# Optimizing a Two-Helix Minibinder Against a DUF4926 Domain

The target was a DUF4926 domain-containing protein from unclassified *Shinella*. No laboratory measurements were used: the structures and the effects on binding are all computational predictions.

Target sequence: MIGQYDYIFRHYGVRPVVGGRVEHTVTGEFGTILKEADTHKHYVHVRFDGCDQPGLCHPMELDFLAPDEIEGASAPSSSGTGGTNDVA

Starting binder sequence: SPSLRLARVLSGVTSRMERFIDKMMASIRRARENGENWQEEARDMSERARETFRRVGYSANVDWDENRVVVAVAPSEKAREARRRAREAFRRLQ

Folding the sequences together gives this model.
Amino acid sequence: MIGQYDYIFRHYGVRPVVGGRVEHTVTGEFGTILKEADTHKHYVHVRFDGCDQPGLCHPMELDFLAPDEIEGASAPSSSGTGGTNDVA
Amino acid sequence: SPSLRLARVLSGVTSRMERFIDKMMASIRRARENGENWQEEARDMSERARETFRRVGYSANVDWDENRVVVAVAPSEKAREARRRAREAFRRLQ
């Protein structure tokens, strides 16, 4: 997705990838990155596993998981989820 | 001084909690160094920290002024003691 999370990249040095997996640094909850929300450009839009409603998280609340770092977490790519699995 | 002075007052925190706290403090410092509105960043991170830590039974406080930031995190039952020590740490950063 062109232009997704440009503000976060410029200001926090990370680029959230739509469909990527994250772990909340404090709670340990795993989630999937969604498209950038229309508001709060400095937040990552995340759907946490087991939650119907997505939420907004500051990038510093999240660990961004590489595809080969998924341990003990639900793996969207193993469930056939498409999207940004072409990132390293 | 031109640089922020930062301190942490931590009790009973896990390695993951400490990592988040370090990332938060680095984000605030980076905003200051880049000439951005770092006090808005501090306020935003304070609100997120309070909410996030409360969910796991911890109290989190971020206090700041022109040149100082103190982050205090402790289990909720030790919050009063942590706030007292945070005030002391804040004074020492003068």

The 94-residue starting design laid two helices against the target. On helix 1, Arg16 formed a salt bridge with target Glu23, Lys23 formed one with target Asp63, and Phe20 packed against target Val26, Met60 and Glu61. On helix 2, Glu41 hydrogen-bonded to target Tyr12 and His58, Asp44 to target His42 and Tyr43, and Arg48 formed a salt bridge with target Glu61. Met45, Thr52, Phe53 and Val56 packed nearby.

Each mutant was built on the best design so far, called the parent, and replaced it only if its predicted affinity was higher.

## 1. Lys23Arg and Glu41Lys

This mutant changed one residue on each binder helix, and its predicted affinity decreased, so the starting design remained the parent. Lys23 had packed on target Met60, hydrogen-bonded to the backbone of target Leu62 and paired with target Asp63. Glu41 had hydrogen-bonded to target Tyr12 and His58. The mutant's placement on the target was uncertain, so its new contacts cannot be read. Lys23Arg kept the positive charge, whereas Glu41Lys reversed one, which may have suited the polar Tyr12 and His58 less well; the two effects were not separated.

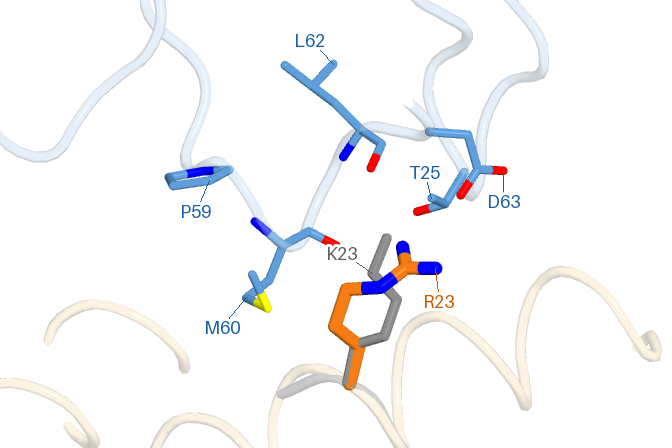
Close-up of Lys23Arg laid onto the parent's pose, with the old side chain in gray, the new one in orange and target residues Thr25, Pro59, Met60, Leu62 and Asp63 in blue. The close-ups each come from a single predicted structure, whose polar contacts are dashed; the text counts only contacts that most of the models share.

## 2. Glu41Ile and Arg55His

With both mutations in helix 2, predicted affinity decreased again, and the parent was unchanged. Glu41 had hydrogen-bonded to target Tyr12 and His58, while Arg55 had formed a salt bridge with target Glu29. No reliable arrangement was predicted for the replacements. Isoleucine's side chain cannot hydrogen-bond, a likely handicap beside Tyr12 and His58, but the share due to Arg55His is unknown.

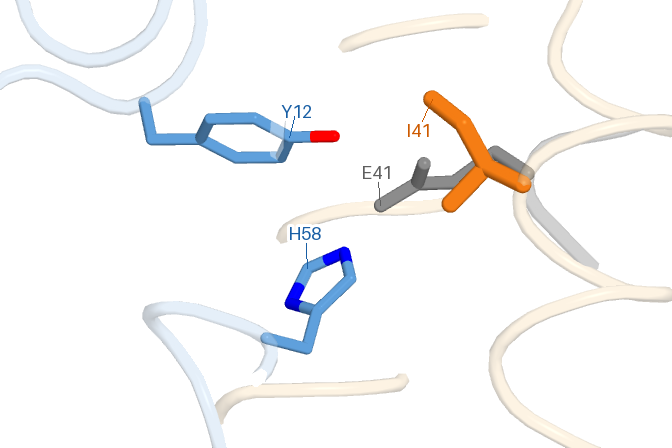
Close-up of Glu41Ile laid onto the parent's pose, near target residues Tyr12 and His58.

## 3. Asn34Arg and Thr52Val

Predicted affinity increased greatly in this mutant, which became the new parent. Asn34, near the end of helix 1, had made no steady contact with the target; Arg34 hydrogen-bonded to the backbone of target Arg10. In helix 2, Thr52 had packed on target His24 and Val26 and hydrogen-bonded to target Glu61. Val52 gave up that hydrogen bond but packed on all three residues. The gain may reflect both the added hydrogen bond and a less polar residue against Val26, though neither mutation was tested alone.

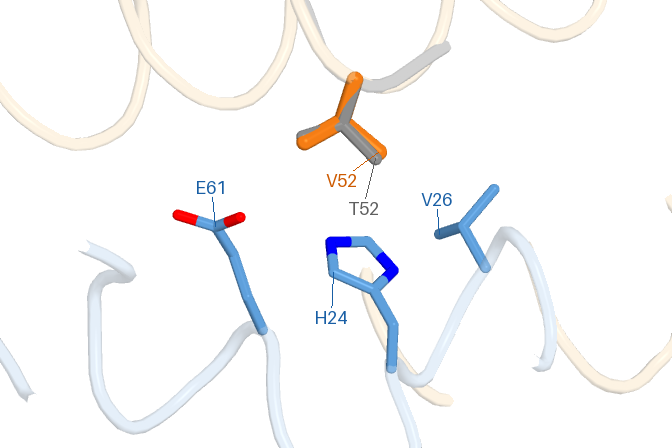
Close-up of Thr52Val, near target residues His24, Val26 and Glu61.

## 4. Arg30Lys and Asp44Glu

Both mutations preserved charge, yet predicted affinity decreased greatly, and the parent stayed in place. Arg30, in helix 1, had made only marginal contact with target His11 and Tyr12. Asp44, in helix 2, had hydrogen-bonded to target His42 and Tyr43 and packed on Tyr43. The mutant's pose was too uncertain to show what replaced these contacts. The longer glutamate may have fitted poorly at position 44, but this pair alone cannot establish that.

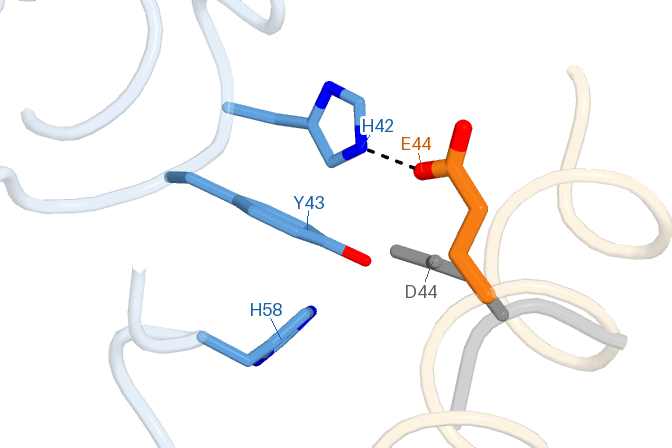
Close-up of Asp44Glu, near target residues His42, Tyr43 and His58.

## 5. Met45Tyr

This single mutation in helix 2 brought a large decrease in predicted affinity and was not kept. Met45 had packed on target His58 and Met60, and Tyr45 packed on the same two residues. Arg16 even gained packing on target Thr25. The contact list therefore does not account for the loss; the bulk of the rigid aromatic ring is one possible cause.

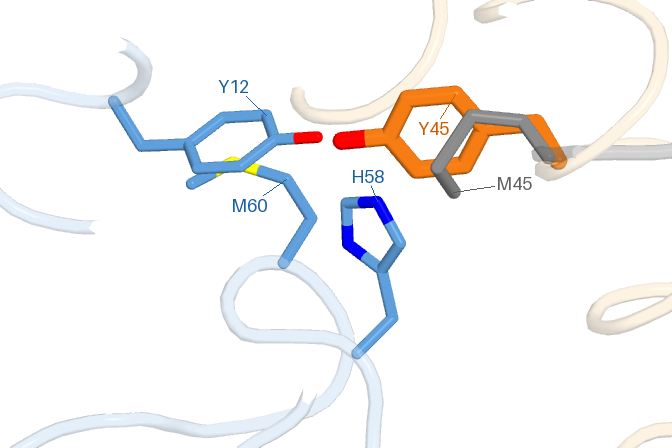
Close-up of Met45Tyr, with the old binder laid onto the new pose, near target residues Tyr12, His58 and Met60.

## 6. Met45Leu

At the same position, leucine increased predicted affinity, and the mutant became the parent. Leu45 packed on target His58 and Met60, just as Met45 had. Elsewhere, Arg34 now hydrogen-bonded to the backbone of target His11. Leucine is nonpolar and more compact than tyrosine, which may be why it suited this site better.

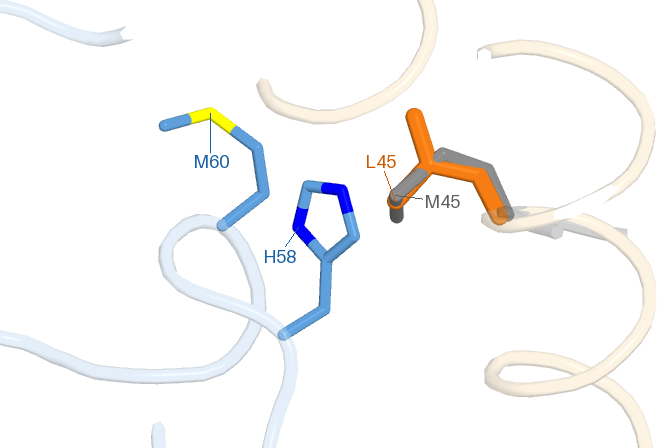
Close-up of Met45Leu, near target residues His58 and Met60.

## 7. Met17Gln and Ile28Leu

Predicted affinity increased with this pair of helix 1 mutations, and both were carried forward. Met17 had made only slight contact with target Val26, whereas Gln17 hydrogen-bonded to that residue's backbone. Position 28 had no steady target contact before or after. Val56 gained packing on target Thr27, while Arg16 lost packing on Val26. Glutamine's polar side chain offers a plausible reason for the gain, but a contribution from Ile28Leu cannot be excluded.

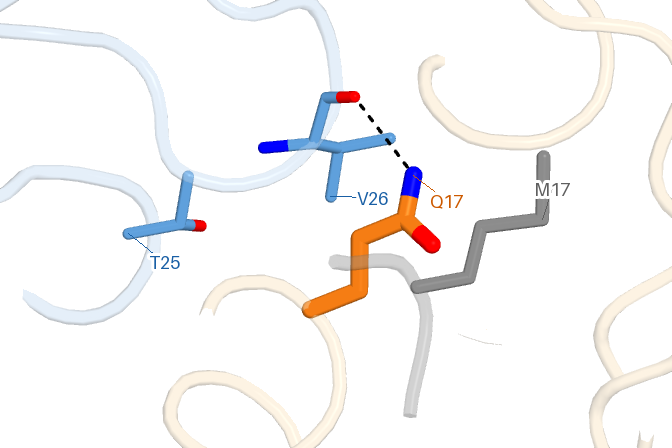
Close-up of Met17Gln, near target residues Thr25 and Val26.

## 8. Gln17Arg and Phe20Ile

This mutant, altered at two helix 1 positions, showed a large decrease in predicted affinity, so the parent was retained. Gln17 had hydrogen-bonded to the backbone of target Val26, and Phe20 had packed on target Thr25, Val26, Met60 and Glu61. Neither replacement had a dependable predicted position. Isoleucine is smaller than phenylalanine and lacks its ring, so it may have covered this patch less fully, although Gln17Arg could also have contributed.

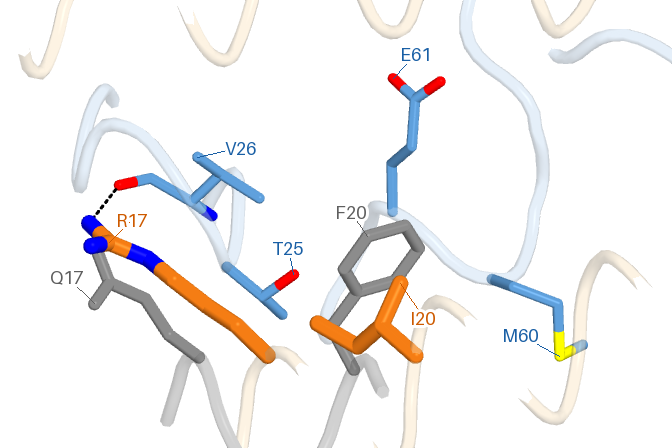
Close-up of Phe20Ile and Gln17Arg, near target residues Thr25, Val26, Met60 and Glu61.

## 9. Asp44Glu

Tested by itself on the current parent, Asp44Glu decreased predicted affinity and was set aside. Asp44 had hydrogen-bonded to target His42 and Tyr43 and packed on Tyr43. Glu44 kept the hydrogen bond to His42 and packed on it, but lost Tyr43. Phe20 also lost its packing on target Thr25, and Glu41 its packing on target Tyr12 and its hydrogen bond to target His58. Since the charge was unchanged, the extra length of glutamate is the likeliest cause.

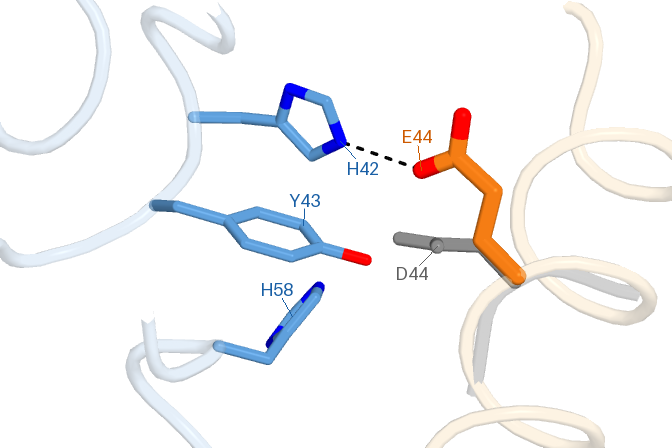
Close-up of Asp44Glu, near target residues His42, Tyr43 and His58.

## 10. Ser11Glu and Arg54Ser

An increase in predicted affinity made this mutant the new parent. Position 11 lies in the binder's first strand and position 54 in helix 2. Neither made steady contact with the target before or after mutation, so the interface does not explain the gain, nor does the result show which mutation mattered.

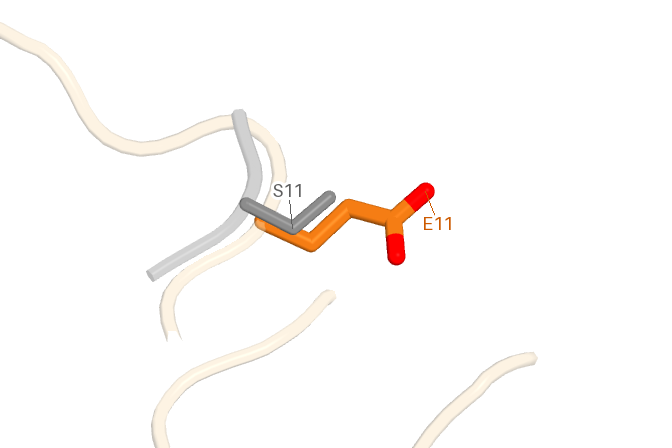
Close-up of Ser11Glu, with no target residue close enough to be drawn.

## 11. Arg16Asn and Phe20Glu

Predicted affinity decreased greatly when these two helix 1 residues were changed together, and the parent was kept. Arg16 had formed a salt bridge with target Glu23 and packed on it and target Thr25. Phe20 had packed on target Thr25, Val26, Met60 and Glu61. The new contacts could not be assigned with confidence. Together the mutations removed a positive charge near Glu23 and placed a negative one near Glu61, a plausible electrostatic penalty.

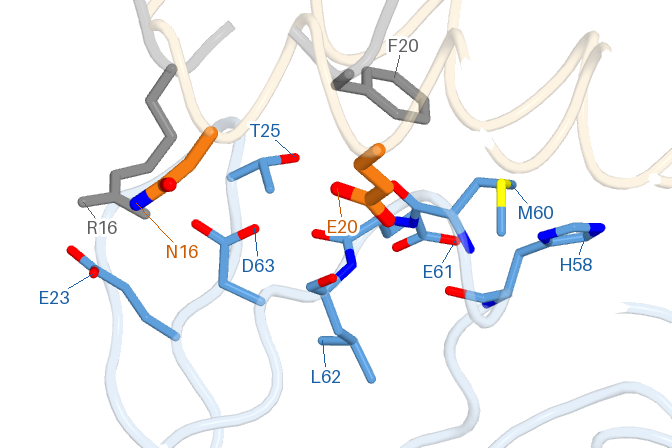
Close-up of Arg16Asn and Phe20Glu laid onto the parent's pose, near target residues Glu23, Thr25, His58, Met60, Glu61, Leu62 and Asp63.

## 12. Phe20Trp and Phe53Met

This mutant, with one phenylalanine replaced on each helix, suffered a large decrease in predicted affinity and was not adopted. Phe20 had packed on target Thr25, Val26, Met60 and Glu61, and Phe53 on target Val26. The predicted pose was unreliable. Tryptophan is aromatic but larger than phenylalanine, so size may have mattered at position 20; the loss of the ring at position 53 is an equally open explanation.

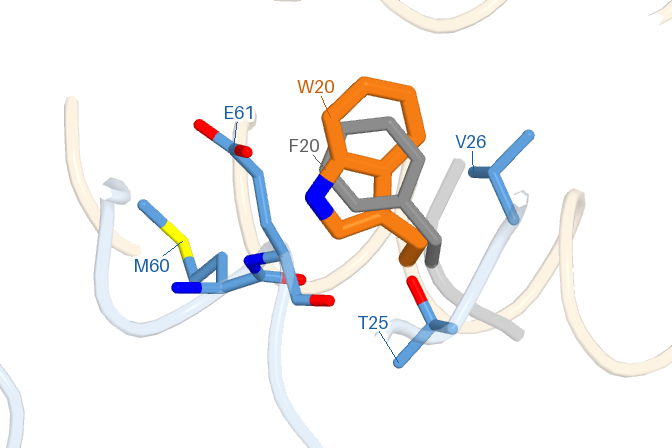
Close-up of Phe20Trp, near target residues Thr25, Val26, Met60 and Glu61.

## 13. Phe53Leu

Changed alone, Phe53 gave a large decrease in predicted affinity as leucine, and the parent stood. Leu53 still packed on target Val26, but Gln17 lost both its packing on Val26 and its hydrogen bond to that residue's backbone, and Arg16 lost packing on target Glu23. New hydrogen bonds from Arg34 to the backbone of target Arg10 and from Glu36 to target His11 did not compensate. Leucine's smaller, non-aromatic side chain may have supported the surrounding interface less well.

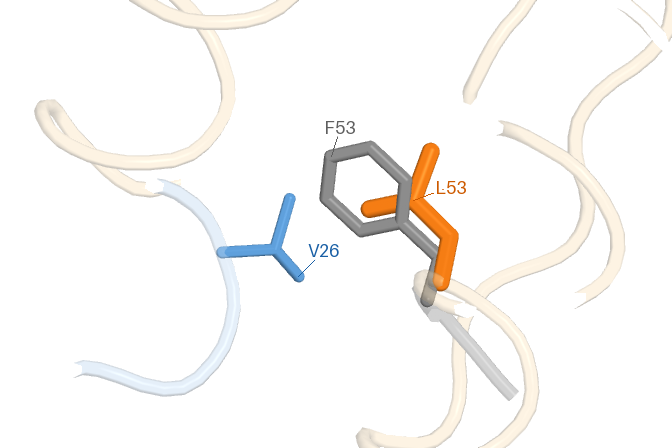
Close-up of Phe53Leu, near target residue Val26.

## 14. Arg16Leu and Leu45Ser

A large decrease in predicted affinity followed this pair, leaving the parent unchanged. Arg16 had paired with target Glu23 and packed on it and target Thr25, while Leu45 had packed on target His58. No trustworthy pose was available for the mutant. It lost a charge facing Glu23 and a nonpolar side chain facing His58, and either loss could have contributed.

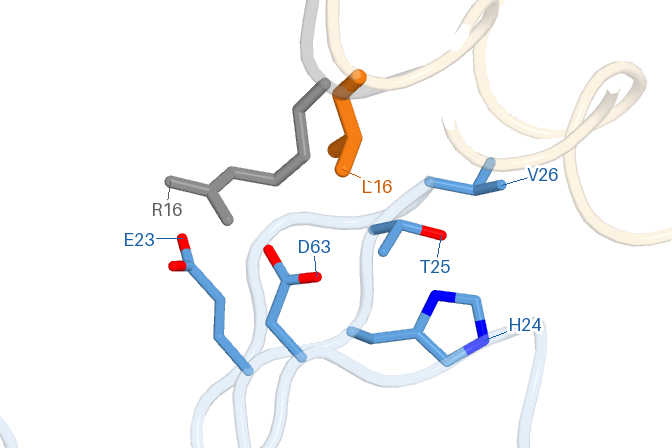
Close-up of Arg16Leu laid onto the parent's pose, near target residues Glu23, His24, Thr25, Val26 and Asp63.

## 15. Phe20Leu and Arg48Lys

Predicted affinity again decreased greatly, and neither mutation was retained. Phe20 had packed on target Thr25, Val26, Met60 and Glu61. Arg48, in helix 2, had formed a salt bridge with target Glu61 and packed on it and target Tyr43. The mutant's contacts remained unresolved. Because lysine keeps the positive charge, the loss of the aromatic ring at position 20 may have weighed more, but this was not isolated.

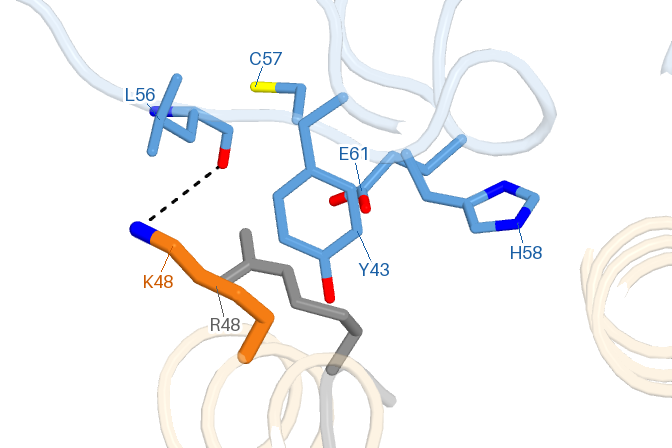
Close-up of Arg48Lys, near target residues Tyr43, Leu56, Cys57, His58 and Glu61.

## 16. Leu45Met

Restoring methionine at position 45 decreased predicted affinity, so leucine was kept. Leu45 had packed on target His58; Met45 packed on both His58 and target Met60. The additional contact did not bring a benefit, and the contacts do not explain why. The preference for leucine nevertheless agreed with the earlier Met45Leu result.

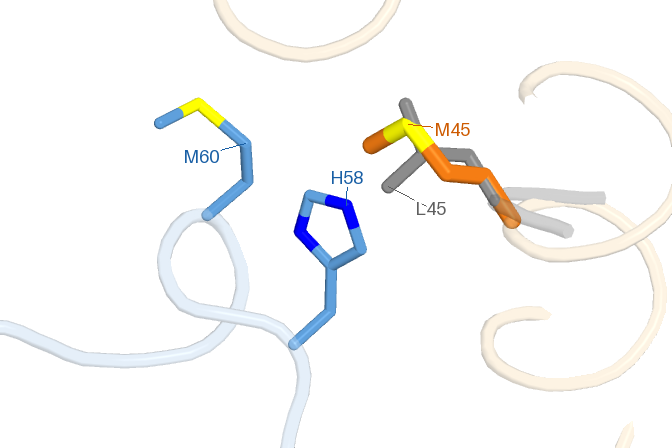
Close-up of Leu45Met, near target residues His58 and Met60.

## The final design

The best design was the parent used for the last mutant. It carried Ser11Glu, Met17Gln, Ile28Leu, Asn34Arg, Met45Leu, Thr52Val and Arg54Ser, and its predicted affinity was far higher than that of the starting design.

Final binder sequence: SPSLRLARVLEGVTSRQERFIDKMMASLRRARERGENWQEEARDLSERAREVFSRVGYSANVDWDENRVVVAVAPSEKAREARRRAREAFRRLQ

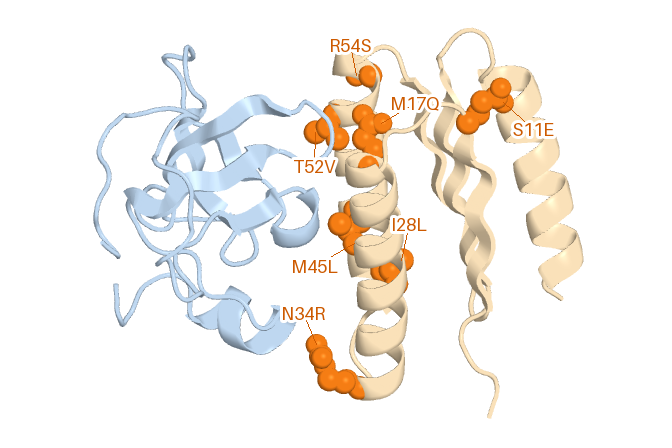
The whole final complex, with the target in pale blue, the binder in pale orange and the side chains that differ from the start shown as orange spheres.

## What this target wants from a binder

The predictions favor a nonpolar core flanked by matched charges. Phe20 and Phe53 anchored that core around target Val26. Replacing Phe53 with leucine alone was costly, and every mutant lacking Phe20 fared much worse, though always with a second mutation present. Position 45 favored leucine over methionine and, more strongly, over tyrosine. Valine at position 52 fitted the best design, but its benefit was never separated from that of Asn34Arg.

Around the core, the target's acidic residues called for positive side chains: Arg16 faced Glu23, Lys23 faced Asp63 and Arg48 faced Glu61. Near target Tyr12, His42, Tyr43 and His58, acidic side chains served instead. Aspartate was preferred to glutamate at position 44, while the case for Glu41 rests on paired mutations. Gln17 and Arg34 added hydrogen bonds to the target's backbone, also in paired mutants.

The predictions advise against resizing the core aromatics, removing charges that face opposite charges, and assuming that a similar residue will substitute freely. They also show that keeping or adding a contact does not guarantee higher predicted affinity, and that residues away from the interface, such as those at positions 11 and 54, can accompany a gain the contacts leave unexplained.